Reshaping an antibody against a bacterial GLPGLI family protein

Target: MSRKKTFDDGSYVEWVDRETLKYTSGDFSVLVWVDFEPGLFSGGRIIKASSIKNWDAKPAGSPATIDEDIKQDIINKIQQYYKSFKKKYRVEKSSD

Starting antibody Fv: VH: EVQLQESGAELMKPGASVKISCKATGYTFTRSFMEWIKQRPGHSLEWIGEIKTSKGSAYYNEKVKGKVTFTADASSNTAYMQLSSLTSEDSAVYYCARNNLVMDYWGQGTTLTVSS VL: DIELTQSPATLSVTPGDSVSLSCRASQSIFDFLHWYQQKSHESPRLLIKYASELDSGIPSRFSGSGSGTDFTLSINSVETEDFGVYFCQQSQDDPYTFGGGTKLDIK

The two are predicted to dock like this:
């Protein structure tokens, strides 16, 4: 189903609205922005890596900060989603 | 309770311009896209384009390039479509539709008649 | 542009019949296909999203199936309120496009 994609480790992404994905792994979740910028490139979607900072939901007592390895894993999973549906995208760069 | 209220029917002369409005209630206007759709009598639906209401950035079907301009006013929760250089081919019903993921709520339609 | 071809153009049935409406895409659109109903003098109404997901409040006699290029809208036991035109629409790529419609008429 293109609205929700489950990965091998049981984590999944699902669309909340046109520009918001929700990544869920167990009791942790984070909202990830995917900007739609029609002027940048045709059909352009920009995965906003900078929106992946802190868990929006987590178990009590768990650290809120998403470490860099987990952040990169989330970004890779979203890229896998886009590639599997042949949709155009790029990942936000520090120079954006 | 999501509701999109479009402006009333328009009777226009060829060569004129017209601006159709779509007022949104019942949801957060700036968290969505507004789609515009054309339907000529006896024809299917044609996607004109969309506007990102938070930024005012718009994307148009190439077939209507230069004919159509979208704007949005967050303070009044209203999206607008302006059609220029009207011809009889522009006679149609025009719908606005909210797109949070799919076009789930539609306006009642604005009938535009262009006659000489 | 991705073309959507709907067939048949018109389908005449008696209330209580079950029917299937076809929508075919010119290239794979995965499941990025949505179905709308338009009754006379009304706005389109979303029925099915993402090929098979019923929208809230839509009767369970409606169902959708398919992926890739071939899609079907099924109505189990047509009711008099179901007569109208049915459109498919793809959101895989810009521009969004609609099929030509299938008119469901009373026989």
């Amino acid at each position: 189903m293109s609205r929700k994609k489950t990965f091998d480790d049981g984590s999944y992404v699902e669309w909340v609205d046109r520009e918001t994905l929700k990544y869920t792994s167990g009791d942790f979740s984070v909202l990830v922005w995917v900007d739609f910028e029609p002027g940048l490139f045709s059909g352009g979607r920009i995965i906003k890596a900078s929106s992946i900072k802190n868990w929006d939901a987590k178990p009590a007592g768990s650290p809120a900060t998403i470490d860099e390895d987990i952040k990169q894993d989330i970004i890779n999973k979203i890229q896998q989603y886009y590639k599997s549906f042949k949709k155009k995208y790029r990942v936000e760069k520090s120079s954006d | 309770e999501v509701q999109l209220q479009e402006s009333g029917a328009e009777l226009m002369k060829p060569g004129a311009s017209v601006k159709i409005s779509c007022k949104a209630t019942g949801y957060t206007f700036t968290r969505s896209f507004m789609e515009w759709i054309k339907q000529r009598p006896g024809h299917s639906l044609e996607w004109i384009g969309e506007i990102k209401t938070s930024k005012g950035s718009a994307y148009y079907n190439e077939k209507v390039k230069g004919k159509v301009t979208f704007t949005a006013d967050a303070s009044s929760n209203t999206a607008y479509m302006q059609l220029s250089s009207l011809t009889s081919e522009d006679s149609a019903v025009y719908y606005c539709a909210r797109n949070n993921l799919v076009m789930d709520y539609w306006g009642q339609g604005t009938t535009l008649t262009v006659s000489s | 542009d991705i073309e959507l071809t709907q067939s048949p153009a018109t389908l005449s049935v008696t209330p209580g019949d079950s029917v299937s409406l076809s929508c075919r895409a010119s290239q794979s659109i995965f499941d990025f296909l949505h179905w709308y109903q338009q009754k006379s003098h009304e706005s389109p109404r979303l029925l099915i999203k993402y090929a098979s997901e019923l929208d809230s409040g839509i009767p369970s006699r409606f169902s959708g199936s398919g992926s890739g290029t071939d899609f079907t809208l099924s109505i189990n036991s047509v009711e008099t309120e179901d007569f109208g035109v049915y459109f498919c629409q793809q959101s895989q790529d810009d521009p969004y496009t609609f099929g030509g419609g299938t008119k469901l008429d009373i026989k």

The site spans target strand residues W15 to D17 and D35 to E37, the loops following them, the N-terminus, and S84 to K88. H: and L: mark the antibody's heavy and light chains, each numbered sequentially; unprefixed residues are the target's. All structures and binding effects here are computed, not measured. Each trial alters the parent, the best design so far.

Problem: Suppose H:K55P + H:N99R were introduced. What would happen to binding?

Solution: It would likely weaken greatly, and no reliable complex emerges. Proline cannot keep H:K55's salt bridge to E37, and arginine at H:99 may repel R18.

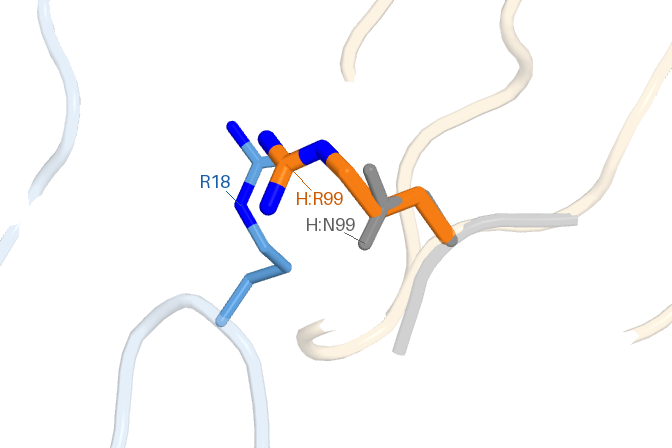
H:N99R near R18, overlaid on the parent's pose, with the old side chain gray, the new orange and the target blue. The close-ups each come from a single predicted structure, whose polar contacts are dashed; only those that persist from model to model count as bonds in the text.

Problem: Is binding preserved with H:N99D + H:N100P + L:S91I?

Solution: It is predicted to improve, and this becomes the parent. H:D99 adds a salt bridge to its predecessor's contact with R18, plausibly helping. H:P100 keeps the backbone hydrogen bond to R18, while L:91 goes from grazing K87 to bonding it through the backbone.

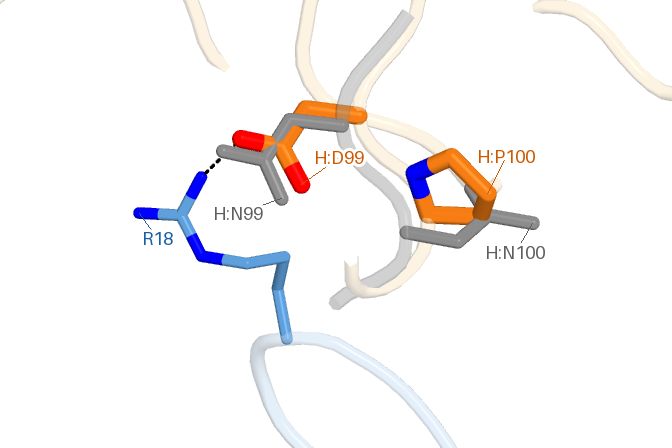
H:N100P and H:N99D beside R18.

Problem: Would H:Y59F + L:D94Q hurt the binder's grip?

Solution: No, the modelled grip improves, and both are kept. H:59 shifts from F36 to P38 and G39, while L:94 trades a hydrogen bond to G43's backbone for contact with F36. Less polar side chains may suit this hydrophobic patch.

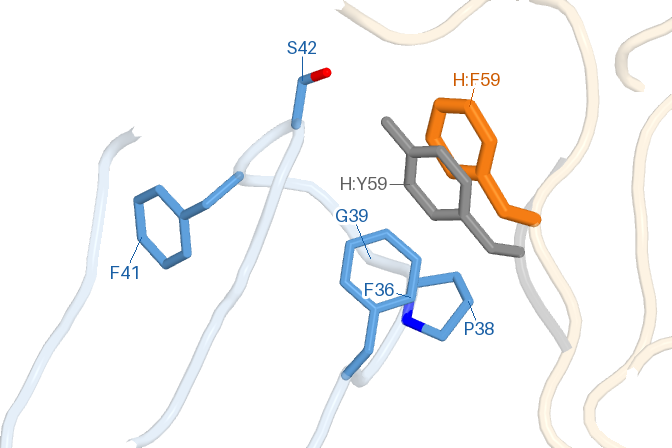
H:Y59F with F36, P38 and G39.

Problem: Would L:F30Y + L:D31G make a stronger or weaker binder?

Solution: Neither, by prediction, so the parent stays. L:30 keeps F85 but loses K86, and glycine at L:31 retains only a backbone hydrogen bond to S2. The lost contacts seem dispensable.

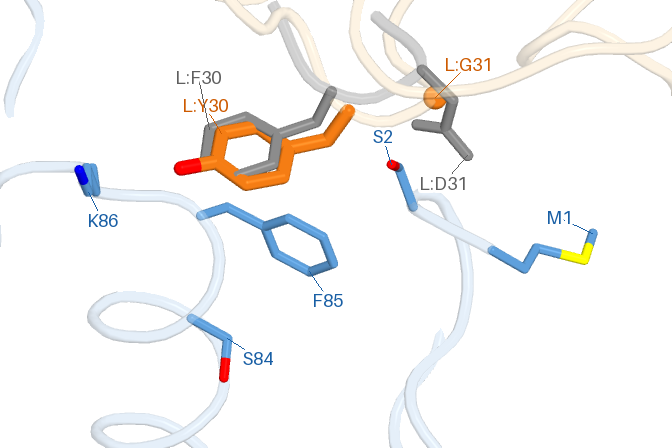
L:F30Y and L:D31G near S2, F85 and K86.

Problem: Which way does affinity move with H:F33Y + L:F32L?

Solution: Sharply downward, as computed. H:33 gains a hydrogen bond to E19 but loses P38. Leucine at L:32 keeps S2 yet gives up F85 and K87, perhaps lacking the ring's reach.

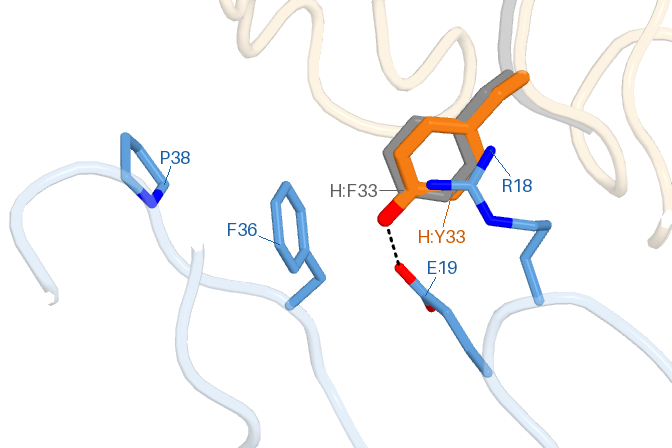
H:F33Y among R18, E19, F36 and P38.

Problem: What is the expected affinity change for H:F33L + L:E53F?

Solution: A large predicted decrease. H:33 retains F36 and P38 but loses R18 and E19, and L:53 exchanges its R3 salt bridge for contact with M1. Either loss could be responsible.

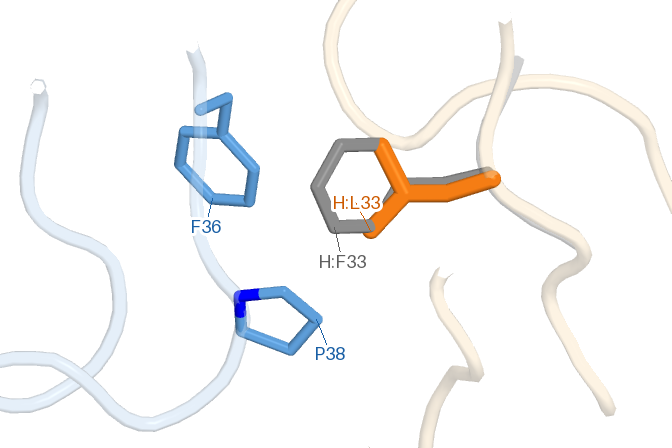
H:F33L with F36 and P38, the parent overlaid on the variant's pose.

Problem: Suppose H:D99Q + L:F32L were introduced. How would binding respond?

Solution: It would probably weaken. Neutral glutamine forfeits the salt bridge and only brushes R18, while L:32 again loses F85 and K87. The steeper fall when L:F32L accompanies H:F33Y hints that the tyrosine carries its own cost.

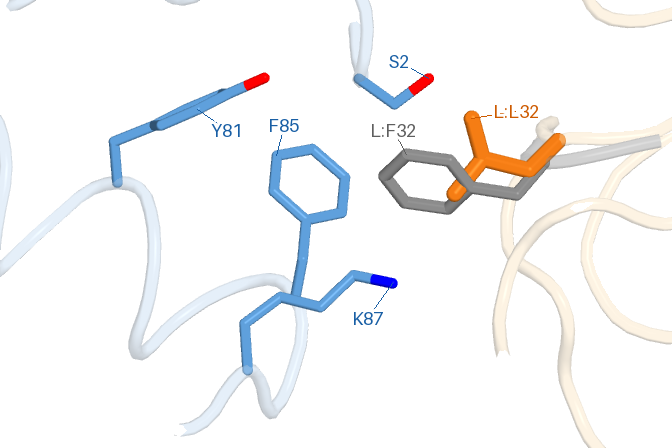
L:F32L near S2, F85 and K87.

Problem: Does binding survive H:F33E + H:E50D?

Solution: It is predicted to fall steeply. Both new residues contact only P38, and R18 loses the H:F33 ring, its salt bridges to H:50 and H:E35, and its bond to H:P100. Acids apparently need the right reach and placement.

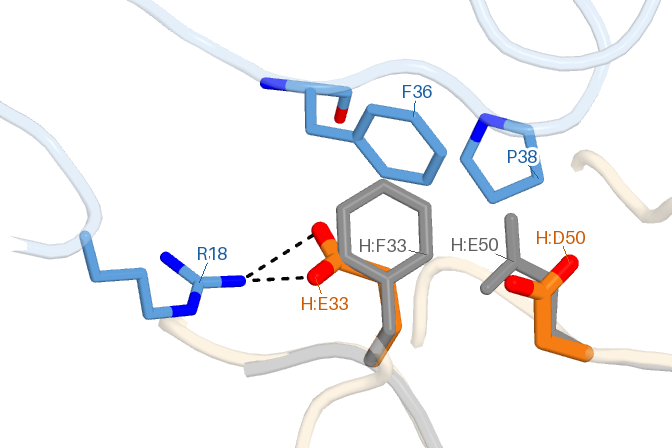
H:F33E and H:E50D with R18, F36 and P38, the parent overlaid on the variant's pose.

Problem: Would H:S57Y + H:D99S loosen the grip?

Solution: Yes, considerably, in the model. H:57 swaps its hydrogen bond to E37 for contact with P38, from which H:F33 withdraws, possibly through crowding. Serine at H:99 hydrogen-bonds to R18 but cannot pair with its charge.

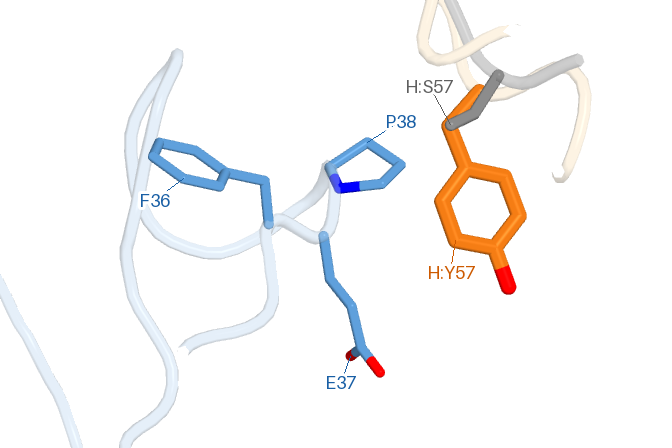
H:S57Y beside F36, E37 and P38.

Problem: Would you call H:D99Y + L:I91D stronger or weaker?

Solution: Weaker, by prediction. Tyrosine lies against R18 without a salt bridge, while L:91 grazes K87 before and after. The missing charge at H:99 is a plausible cause.

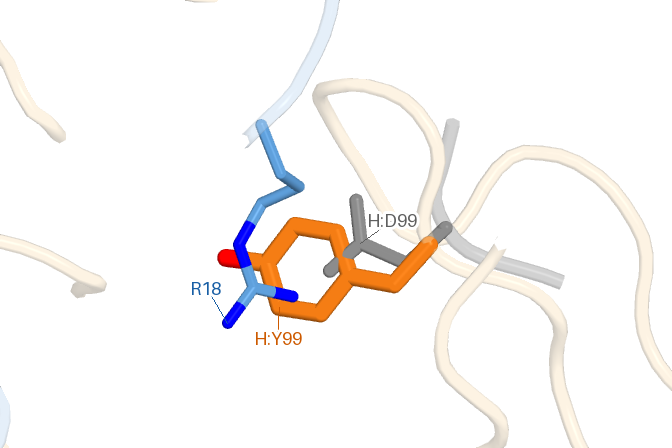
H:D99Y beside R18.

Problem: In which direction does L:Y50V + L:Q94Y move affinity?

Solution: Upward in the prediction, making this the parent. L:94 extends from F36 to P38, S42 and G43, its broad ring probably suiting that loop. The smaller L:V50 keeps R3 and adds W15, which L:F32 now also touches. L:Y96 gains a hydrogen bond to R18, though H:R31's salt bridge to D17 goes.

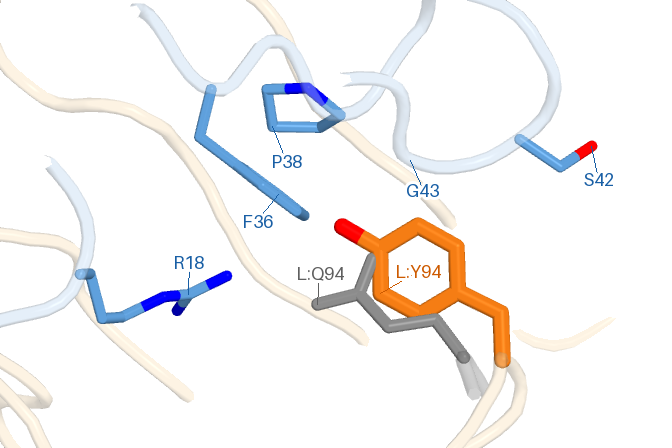
L:Q94Y with F36, P38, S42 and G43.

Problem: What affinity change is expected from H:F59Y + L:D55E + L:I91S?

Solution: None to speak of in the model, so the parent stands. H:59 keeps P38 but loses S42, L:55 has no lasting contact either way, and L:91 remains marginal. Restoring the original H:59 and L:91 suggests neither earlier substitution is essential here.

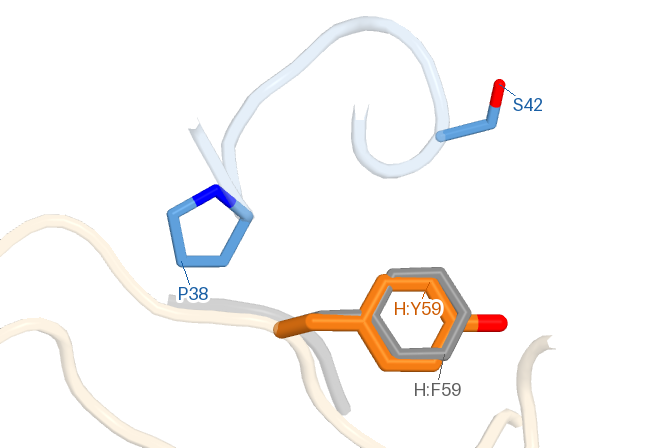
H:F59Y near P38 and S42.

Problem: Suppose H:E50N + L:F30L were made. What becomes of binding?

Solution: It would likely weaken drastically, with no dependable binding arrangement found. Asparagine removes a charge paired with R18, and leucine removes the ring against F85 and K86. Their separate costs are unknown.

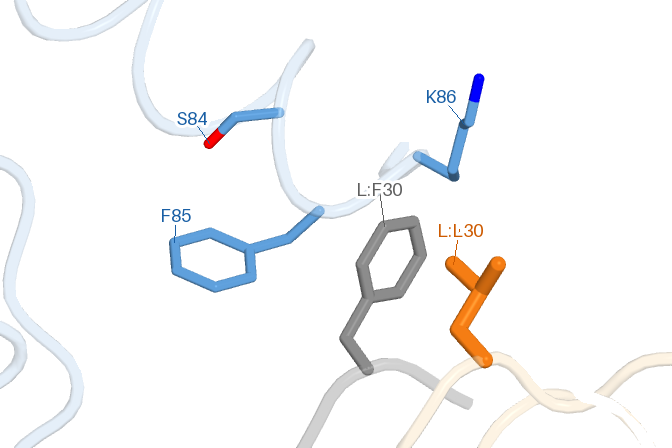
L:F30L near S84, F85 and K86.

Problem: Is binding retained with H:F33D + L:F32T?

Solution: No, predicted binding drops severely, and the complex cannot be placed reliably. Small polar residues probably cannot replace the rings covering R18, E19, F36 and P38 on one side and S2, W15, F85 and K87 on the other.

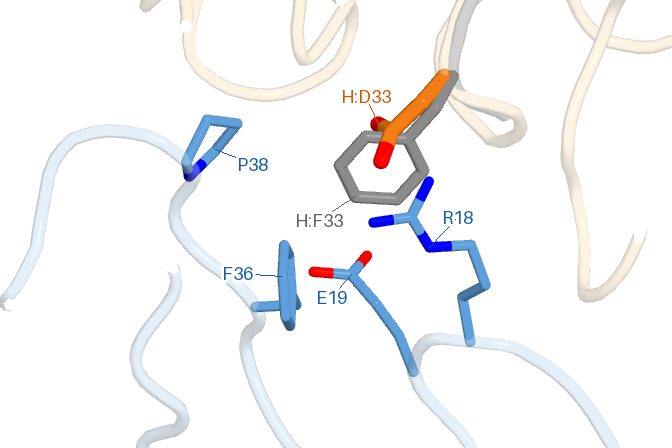
H:F33D among R18, E19, F36 and P38, overlaid on the parent's pose.

Problem: Would H:L101M + L:I91V hurt the grip?

Solution: No, predicted binding holds steady, and the parent remains. Methionine keeps leucine's contacts with W15 and D17 and adds R3, while L:91 stays peripheral. Both positions seem to tolerate similar hydrophobic residues.

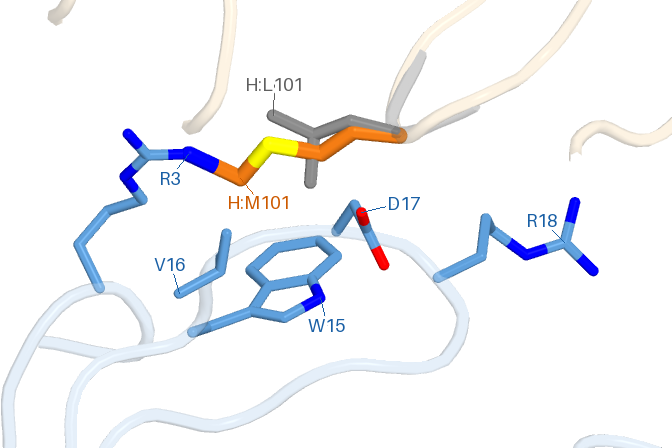
H:L101M with R3, W15 and D17.

The best design carries H:Y59F + H:N99D + H:N100P + L:Y50V + L:S91I + L:D94Y. It is predicted to bind far better than the start, with a confidently modelled interface.

Its sequence: VH: EVQLQESGAELMKPGASVKISCKATGYTFTRSFMEWIKQRPGHSLEWIGEIKTSKGSAFYNEKVKGKVTFTADASSNTAYMQLSSLTSEDSAVYYCARDPLVMDYWGQGTTLTVSS VL: DIELTQSPATLSVTPGDSVSLSCRASQSIFDFLHWYQQKSHESPRLLIKVASELDSGIPSRFSGSGSGTDFTLSINSVETEDFGVYFCQQIQDYPYTFGGGTKLDIK

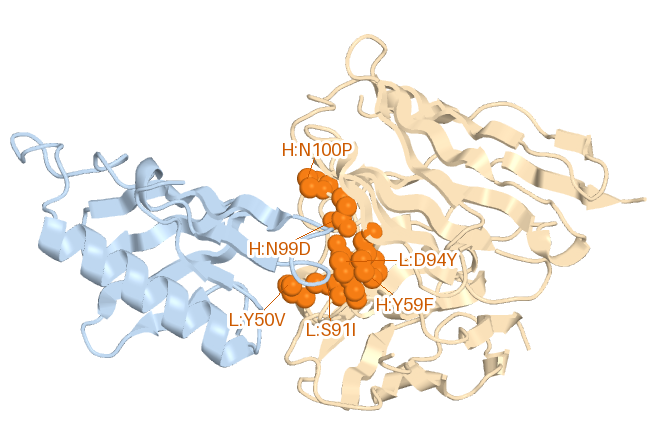
The whole final complex, target pale blue and binder pale orange, with side chains that differ from the start as orange spheres.

The predictions favor surrounding R18 with the acids H:E35, H:E50 and H:D99, alongside H:F33's ring and a backbone bond from H:P100. The acidic patch of E19, D35 and E37 suits H:K52 and H:K55, with a small hydrogen-bonding H:S57, while L:E53 pairs with R3. Aromatic rings are favored at L:30 and L:32 against F85 and at L:94 over F36 to G43, with hydrophobic L:V50 and H:101 against W15.

L:31, L:55 and L:91 appear forgiving, and H:59 accepts phenylalanine or tyrosine. Because substitutions come in groups, individual credit is uncertain, but the predictions argue against replacing H:F33 or L:F32, shortening or neutralizing H:E50, and removing the negative charge at H:99.